# Fitting a nanobody to an HSF-type DNA-binding domain

A site that mixes hydrophobic and charged groups poses two problems at once. A binder has to cover the nonpolar patches, and it has to supply partners for any polar groups it takes out of water. The site considered here is of this kind, a largely helical surface on an HSF-type DNA-binding domain-containing protein from birds (Neognathae). The binder is a nanobody of 121 residues.

Target sequence: MREVPALPRGPAAPAAPSPVPGFLAKLWALLEDPDSDDVICWSRNGENFCILDEQRFAKELLPKYFKHNNISSFIRQLNMYGFRKVIALENGIITAEKSSVIEFQHPFFKQGKAHLLENIKRKV

Starting nanobody: QVQLQESGGGLVQPGGSLRLSCAASGRISSDYTASWFRQAPGKEREFVAVASESGYVTFYADSVQGRFTVSRDDAKNTVYLQMNSLKPEDTAVYYCAIRNYSYYGGSYHYWGQGTQVTVSS

The two are predicted to dock like this:
């Protein structure tokens, strides 16, 4: 074969071109899926995201978007990208009001502000 | 208050192409996220593609990656889905969905009525 056609636009390997890593693009798509809102959702002000049902998240959503069912691996990836777990405070005191809800925050991961995701860097 | 109208569906042979459009009318914020879903007869609705505001983030289902491209024309409040190399398993009703940001926080979801895509030889 001598004629090699130009690569088609939008193919093959990564879901999105740089600079947004695949993990972040998948997490974003998951949070924007309205069918996921009862399992994982943005916080009310859009500053954080919450996993409302850990078992359903691992069983139903992780395989669909990330091709595994291991929530510990998912959380490790969050840590590698600099997300932090949000601890519930009331009057400056830590409360364990809902231990089944897990909330994460990153300064550049906010609802409606996808342009900020390029600033999220993976730790070495 | 936001209405979505899909268009561009139809009958096409395998290997063919179609371009779906989703026109939004009403008051929408410029930071909306637009998605495409599809539902084949007897199956659950499945995710196809998503585009964030200005297309900063796009993501595709594995089944369509490399063949479909989502895009936006924010001047027209219109979302597109370019579908290339269509296969019979792409036959479905395609739905546009928009997550629109509320002034008081939170968001609202709006769905179009759907447009039929049929890939048959």
């Amino acid at each position: 074969m001598r004629e090699v056609p130009a690569l088609p636009r939008g193919p093959a390997a990564p879901a999105a071109p740089s600079p947004v890593p695949g993990f972040l693009a998948k997490l974003w798509a998951l949070l924007e899926d309205p069918d996921s809102d009862d399992v994982i959702c943005w916080s009310r002000n859009g500053e954080n995201f919450c996993i409302l049902d850990e078992q359903r998240f691992a069983k139903e959503l992780l395989p669909k978007y990330f091709k595994h069912n291991n929530i510990s691996s998912f959380i490790r990836q969050l840590n590698m990208y600099g997300f932090r777990k949000v601890i519930a405070l009331e009057n400056g005191i830590i409360t364990a009001e809902k231990s089944s809800v897990i909330e994460f925050q990153h300064p550049f991961f906010k609802q409606g502000k996808a342009h900020l995701l390029e600033n999220i860097k993976r730790k070495v | 208050q936001v209405q979505l109208q899909e268009s561009g569906g139809g009958l096409v042979q395998p290997g063919g192409s179609l371009r779906l459009s989703c026109a939004a009318s009403g008051r929408i914020s410029s930071d909306y996220t637009a998605s495409w879903f599809r539902q084949a007869p007897g199956k659950e609705r499945e995710f196809v593609a998503v585009a964030s505001e200005s297309g900063y983030v796009t993501f595709y289902a594995d089944s369509v990656q490399g063949r479909f491209t989502v895009s936006r024309d924010d001047a027209k409040n219109t979302v597109y889905l370019q579908m290339n190399s269509l296969k019979p398993e792409d036959t479905a009703v395609y739905y546009c969905a928009i997550r629109n940001y509320s002034y008081y926080g939170g968001s609202y979801h709006y769905w179009g009525q759907g447009t039929q895509v049929t890939v048959s030889s």

All structures and outcomes below are computational predictions, and none has been measured. Residues are numbered sequentially along each chain, without an antibody numbering scheme.

In the starting model, the nanobody's CDR2 lies against target A25, W28 and A29 and reaches target A114 and H115. CDR1 and CDR3 meet target E32, while framework residues cover target P34. Every substitution is in the nanobody, and each variant is compared with the parent sequence, meaning the best design so far.

## CDR3 near target R44

The first variant changes G to R at position 106, and it ranks better. The glycine forms a backbone-to-backbone hydrogen bond with target R44, whereas the arginine has no lasting contact with the target. Elsewhere, binder F47 settles against target A29, while binder S52 leaves target W28 and binder V57 leaves target A114. These exchanges do not clearly explain the gain, though replacing a flexible glycine may restrict the shapes CDR3 can take. R106 is carried forward.

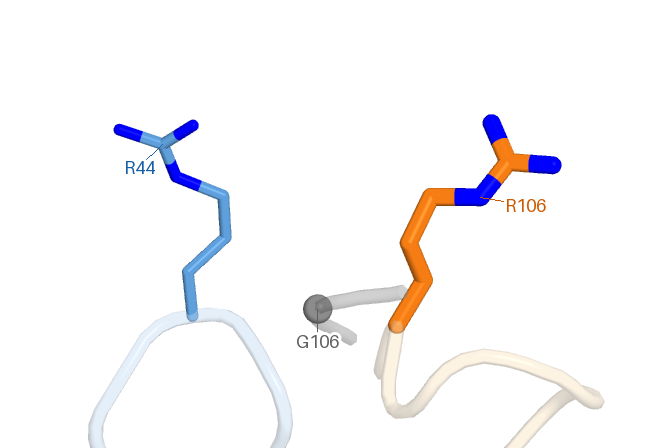
G to R at position 106 near target R44, with the old side chain gray, the new one orange and target residues blue, as in all close-ups. Here and below, any dashes link polar atoms that lie close in one sampled model; only those that persist from model to model count as bonds in the text.

## The aromatic residues of the loops

Three substitutions come together next: E to F at position 53, F to L at position 59 and Y to V at position 104. The variant ranks far worse and yields no reliable model of the complex. In the parent sequence, E53 only grazes target H115, F59 spreads over target A25, K26, A29 and Y65, and Y104 has no steady partner on the target. Any of the three changes could be responsible, and none is kept.

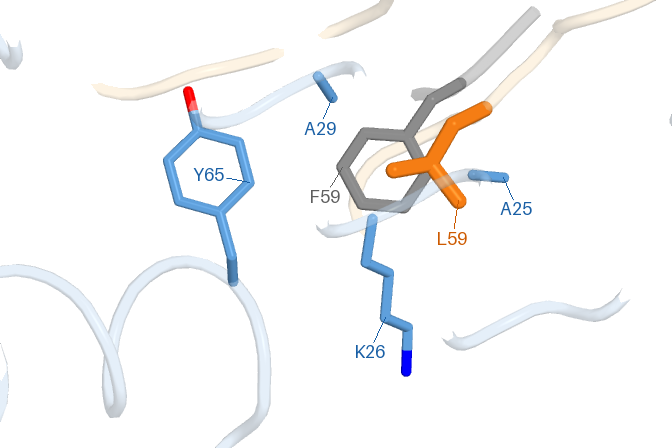
F to L at position 59, with target A25, K26, A29 and Y65.

With Y to R at position 56, the nanobody is expected to be a much weaker binder. The tyrosine rests on target A114 and H115, but the arginine variant cannot be placed on the target with confidence. A flat ring plausibly suits this alanine and histidine surface better than a flexible chain whose charged tip needs water or a partner. Y56 stays.

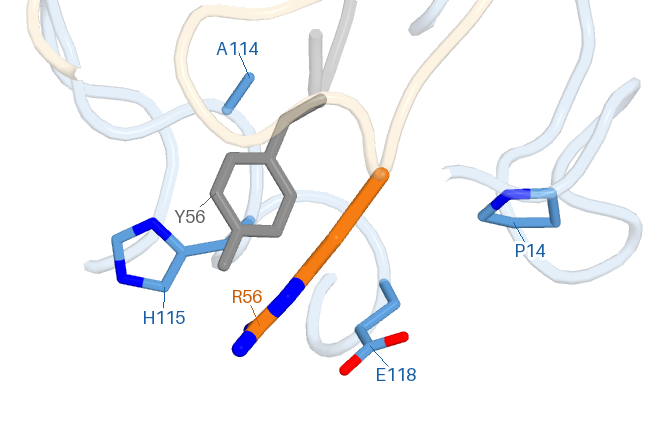
Y to R at position 56, with target P14, A114, H115 and E118.

Changing Y to L at position 32 also ranks far worse, leaving no dependable pose. This CDR1 tyrosine has no steady target contact, so the interface offers no direct explanation. Its ring may support the nanobody's own loops in a way leucine cannot, and the parent sequence retains it.

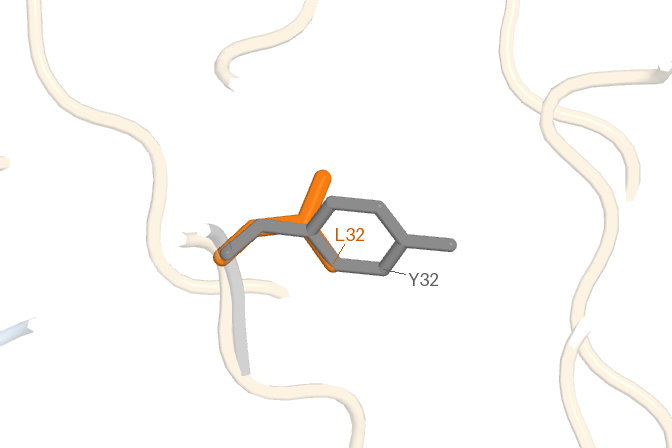
Y to L at position 32, with no target residue near enough to draw.

## Around target E32, P34 and Q111

H to V at position 109 leaves the ranking essentially unchanged. Both side chains lie on target P34, which suggests that this proline needs nonpolar cover without requiring a ring. Binder R99 moves its hydrogen bond from the backbone of target L31 to that of E32. The contacts of binder F47, S52 and V57 revert to their starting pattern, so those small exchanges evidently need not affect the ranking. H109 remains.

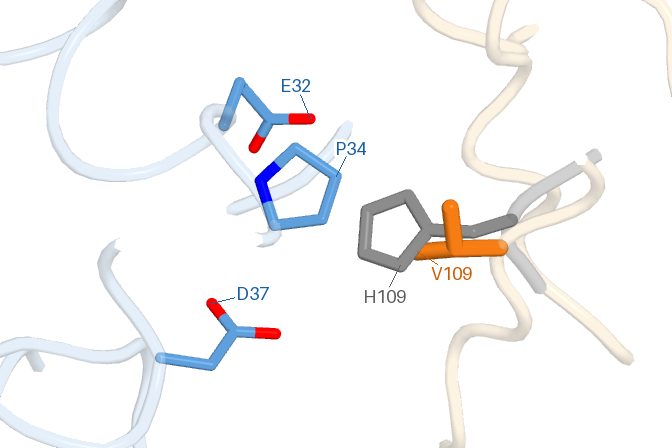
H to V at position 109, with target E32, P34 and D37.

The variant with Y to G at position 104 ranks far worse. Neither residue holds a steady contact with the target, yet binder S107 loses its hydrogen bond to target Q111 and binder F47 comes off target A29. New contacts between binder E53 and target A114 do not compensate. A reasonable inference is that the tyrosine helps shape CDR3 and that glycine loosens the loop. Y104 is retained.

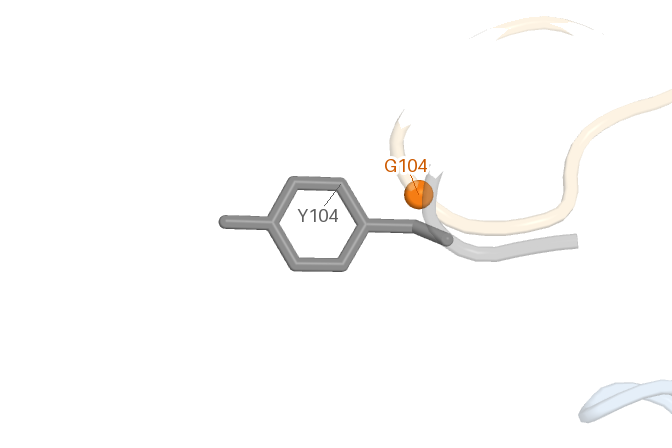
Y to G at position 104, with the old binder overlaid on the new pose and no target residue near enough to draw.

Another variant combines T to M at position 33, E to S at position 53 and F to Y at position 59. It is expected to be a far weaker binder, and no convincing complex emerges. Methionine puts a longer chain where T33 meets target E32, serine removes the charge near target H115, and tyrosine adds a hydroxyl to the ring lying over target A25 and A29. Their effects cannot be separated, and all three are dropped.

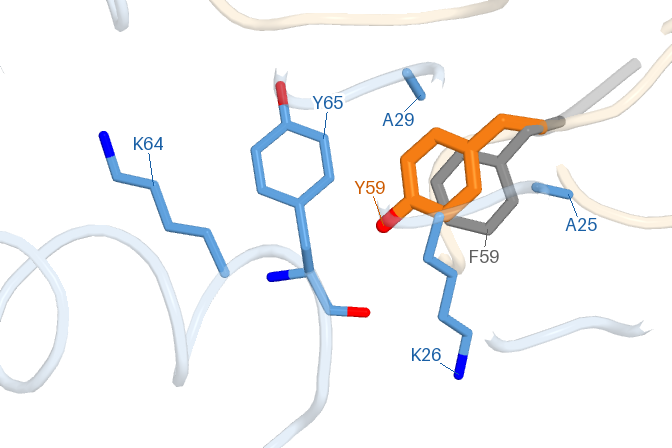
F to Y at position 59, overlaid on the earlier pose, with target A25, K26, A29, K64 and Y65.

S to N at position 107 ranks worse. Asparagine keeps the hydrogen bond to target Q111, but the nanobody shifts on the target. Binder V57 reaches target A114, while binder Y101 loses its hydrogen bond to target E32 and its packing on G112. The longer side chain may preserve its own bond at the cost of displacing a neighbor, so S107 stays.

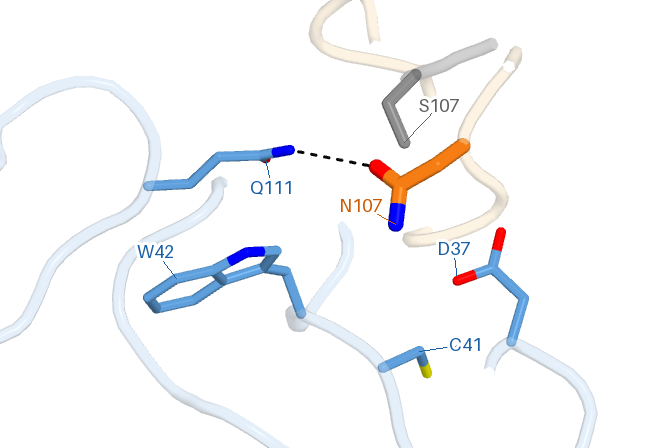
S to N at position 107, with the old binder overlaid on the new pose, beside target D37, C41, W42 and Q111.

Replacing Y with D at position 101 ranks far worse, with no trustworthy pose. The tyrosine does two jobs, hydrogen bonding to target E32 and packing on Q111 and G112. Aspartate offers little surface for packing and would bring a negative charge toward the glutamate, both likely reasons for the loss. It is not adopted.

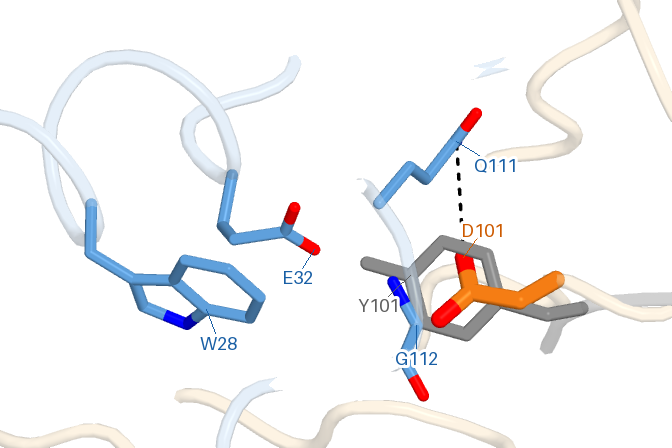
Y to D at position 101, with target W28, E32, Q111 and G112.

## CDR2 and the patch around target W28

The next variant carries Y to F at position 56, V to L at position 57 and F to V at position 59. It is expected to be a stronger binder. F56 keeps a ring on target H115 but gives up A114. Where V57 touches target A25 and W28, the longer L57 spans V20, W28 and A114. The smaller V59 holds target A25 and A29 while releasing K26 and Y65.

Nearby, binder S52 returns to target W28, and binder E53 gains packing on target G112 and a hydrogen bond to the backbone of K113. Binder S107 loses its bond to target Q111. Redistributing hydrophobic bulk may let CDR2 sit more snugly, although no single substitution can be credited. All three enter the parent sequence, joining R106.

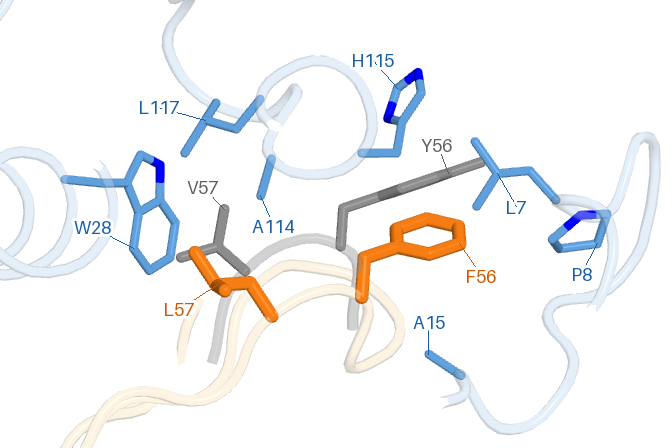
V to L at position 57 and Y to F at position 56, with target L7, P8, A15, W28, A114, H115 and L117.

## Charge near target D37 and the CDR2 edge

H to R at position 109 ranks worse. The arginine still covers target P34 and adds a salt bridge to target D37. However, binder R99 loses its own bridge to D37, and binder D62 loses one to target K26. The two arginines appear to compete for the same carboxylate, so the new ion pair merely replaces an existing one. H109 is kept.

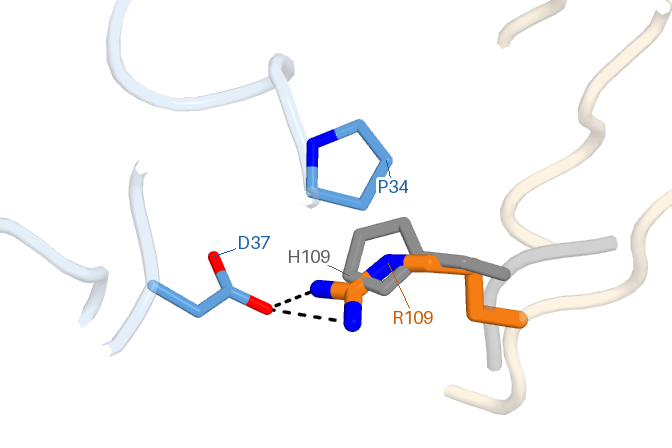
H to R at position 109, with target P34 and D37.

Together, E to G at position 53, F to R at position 56 and L to I at position 57 rank far worse, and the model gives no reliable placement. Glycine removes a side chain from the position that hydrogen bonds to the backbone of target K113 and A114. Arginine replaces the ring on target H115, and isoleucine moves the branch point of the side chain on target W28. R56 is a suspect because it is damaging alone in an earlier parent sequence, but the other two may contribute. None is carried forward.

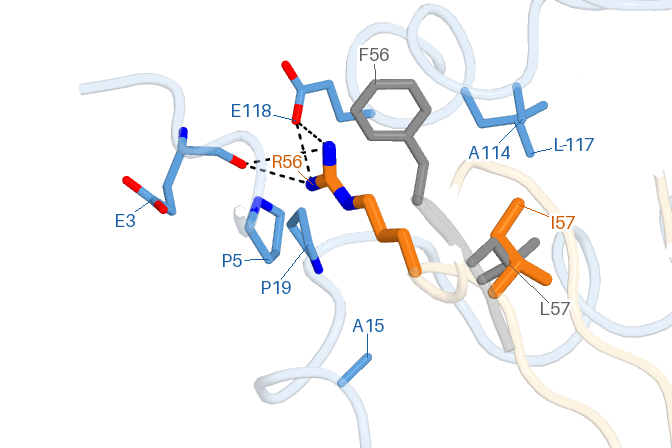
L to I at position 57 and F to R at position 56, with target E3, P5, A15, P19, A114, L117 and E118.

A variant with S to M at position 54, R to Y at position 99 and H to V at position 109 is expected to be a weaker binder. Position 54 has no steady target contact in either form, and V109 still covers target P34. Y99 packs on target E32 but cannot make the arginine's salt bridges to E32 and D37. Binder E53 also trades its bond to the backbone of target K113 for one to H115. Since V109 alone is neutral in an earlier parent sequence, the lost charge is the likeliest cause, though M54 is not excluded. The parent sequence stands.

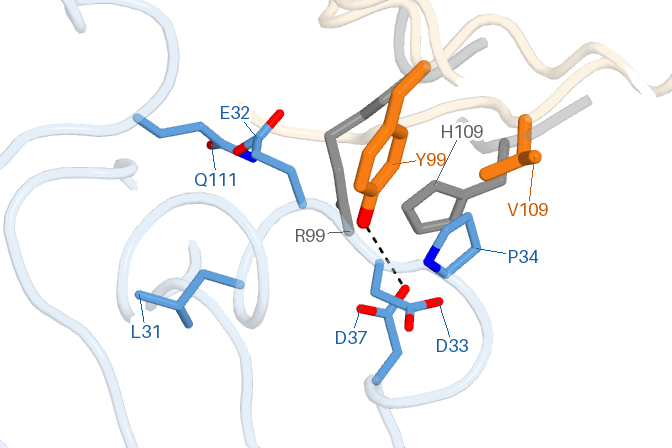
R to Y at position 99 and H to V at position 109, with target L31, E32, D33, P34, D37 and Q111.

For H to Y at position 109, the ranking is about the same. Tyrosine covers target P34 and adds a hydrogen bond to the backbone of target E32, but binder Y101 loses its bond to that residue. Binder E53 again switches from target K113 to H115. The gains and losses may simply cancel, and histidine stays.

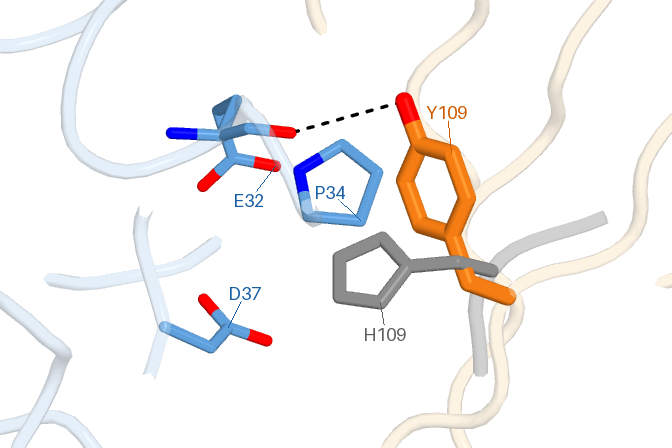
H to Y at position 109, with target E32, P34 and D37.

## Side chains over target A25

L to F at position 57 ranks worse. The ring keeps the leucine's contacts with target V20, W28 and A114 and adds A25 and L117. Binder E53 now touches target W28, and binder F56 touches target E118. Yet binder S52 comes off W28, and the salt bridge from binder D62 to target K26 disappears. Phenylalanine may be too bulky to fit without disturbing its neighbors, so touching more of the target brings no benefit. L57 remains.

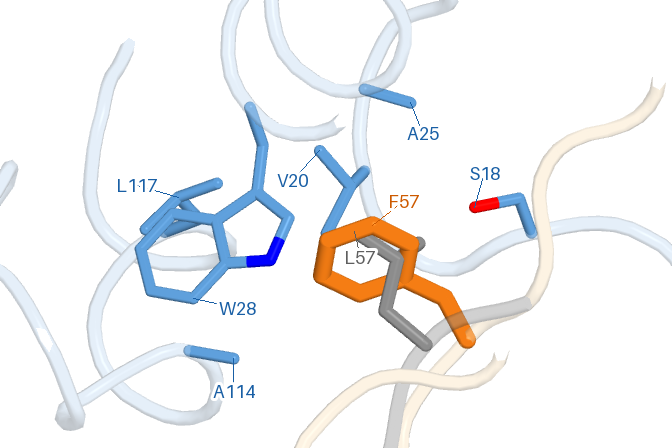
L to F at position 57, with target S18, V20, A25, W28, A114 and L117.

After V to N at position 59, the nanobody is expected to be a much weaker binder and has no well-defined pose. Valine lies on target A25 and A29, whose methyl groups offer no hydrogen-bond partners. Asparagine is similar in size, so the likely problem is the cost of taking its amide out of water. V59 is retained.

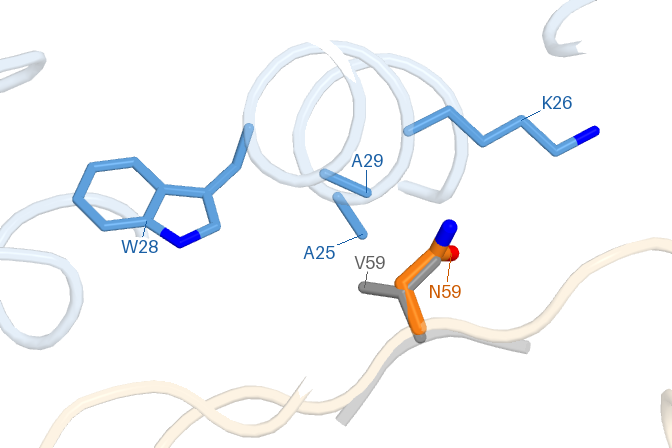
V to N at position 59, with target A25, K26, W28 and A29.

## Hydrogen-bond partners of target E32

T to S at position 33 ranks better. Threonine hydrogen bonds to target E32 and touches W28. Serine keeps the bond and packs on E32 instead, while binder R99 gains a hydrogen bond to the E32 backbone. Removing a methyl group while keeping the hydroxyl may allow a closer fit around this glutamate. S33 joins the parent sequence.

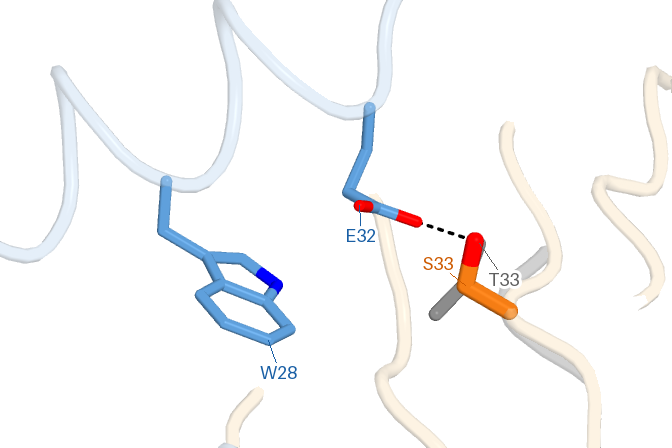
T to S at position 33, with target W28 and E32.

Y to W at position 101 makes no real difference to the ranking. Tyrosine hydrogen bonds to target E32 and packs on E32, Q111 and G112, whereas tryptophan both packs on and hydrogen bonds to Q111. Set beside the aspartate variant, this suggests that an aromatic side chain able to donate a hydrogen bond matters more than its exact partner. Y101 stays.

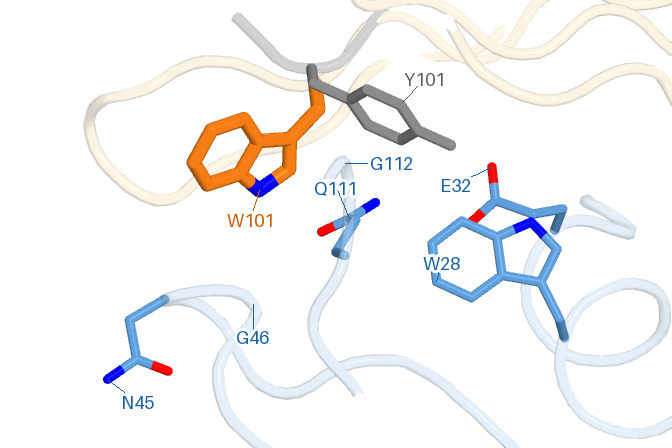
Y to W at position 101, with target W28, E32, N45, G46, Q111 and G112.

## The interface as a whole

The best design differs from the start by T to S at position 33, Y to F at position 56, V to L at position 57, F to V at position 59 and G to R at position 106. It ranks far better than the starting nanobody, and its interface is predicted with confidence.

Final nanobody: QVQLQESGGGLVQPGGSLRLSCAASGRISSDYSASWFRQAPGKEREFVAVASESGFLTVYADSVQGRFTVSRDDAKNTVYLQMNSLKPEDTAVYYCAIRNYSYYGRSYHYWGQGTQVTVSS

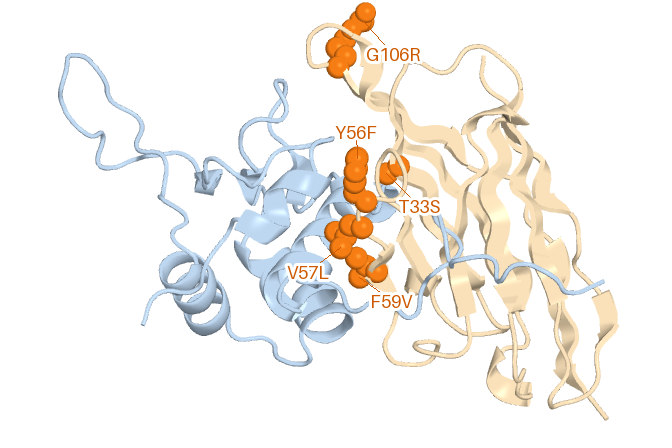
The final complex, with the target pale blue, the binder pale orange and the side chains that differ from the start as orange spheres.

On the target's hydrophobic patch, the predictions favor nonpolar side chains of matched size. The preferred CDR2 combination puts a ring at binder position 56 against target H115, leucine at 57 against V20, W28 and A114, and valine at 59 over A25 and A29. Arginine at 56, phenylalanine at 57 and asparagine at 59 are all disfavored. Binder E53 bonds to the target backbone beside this patch, although it is never varied alone.

Around target E32 and D37, the predictions favor hydrogen-bond donors and a well-placed positive charge. That means serine at binder position 33, arginine at 99, and tyrosine or tryptophan at 101, with serine preferred to asparagine at 107 beside target Q111. Position 109 accepts histidine, valine or tyrosine over target P34. Aspartate at 101 and a competing arginine at 109 are best avoided.

The unvaried framework completes the modelled interface, with binder F37 and W111 on target P34, binder F47 on target A29 and Y65, and salt bridges from binder E44 and R45 to target K64 and D35, respectively. The predictions also favor keeping binder Y32, Y104 and R106, which make no steady contact with the target but may hold the loops in shape.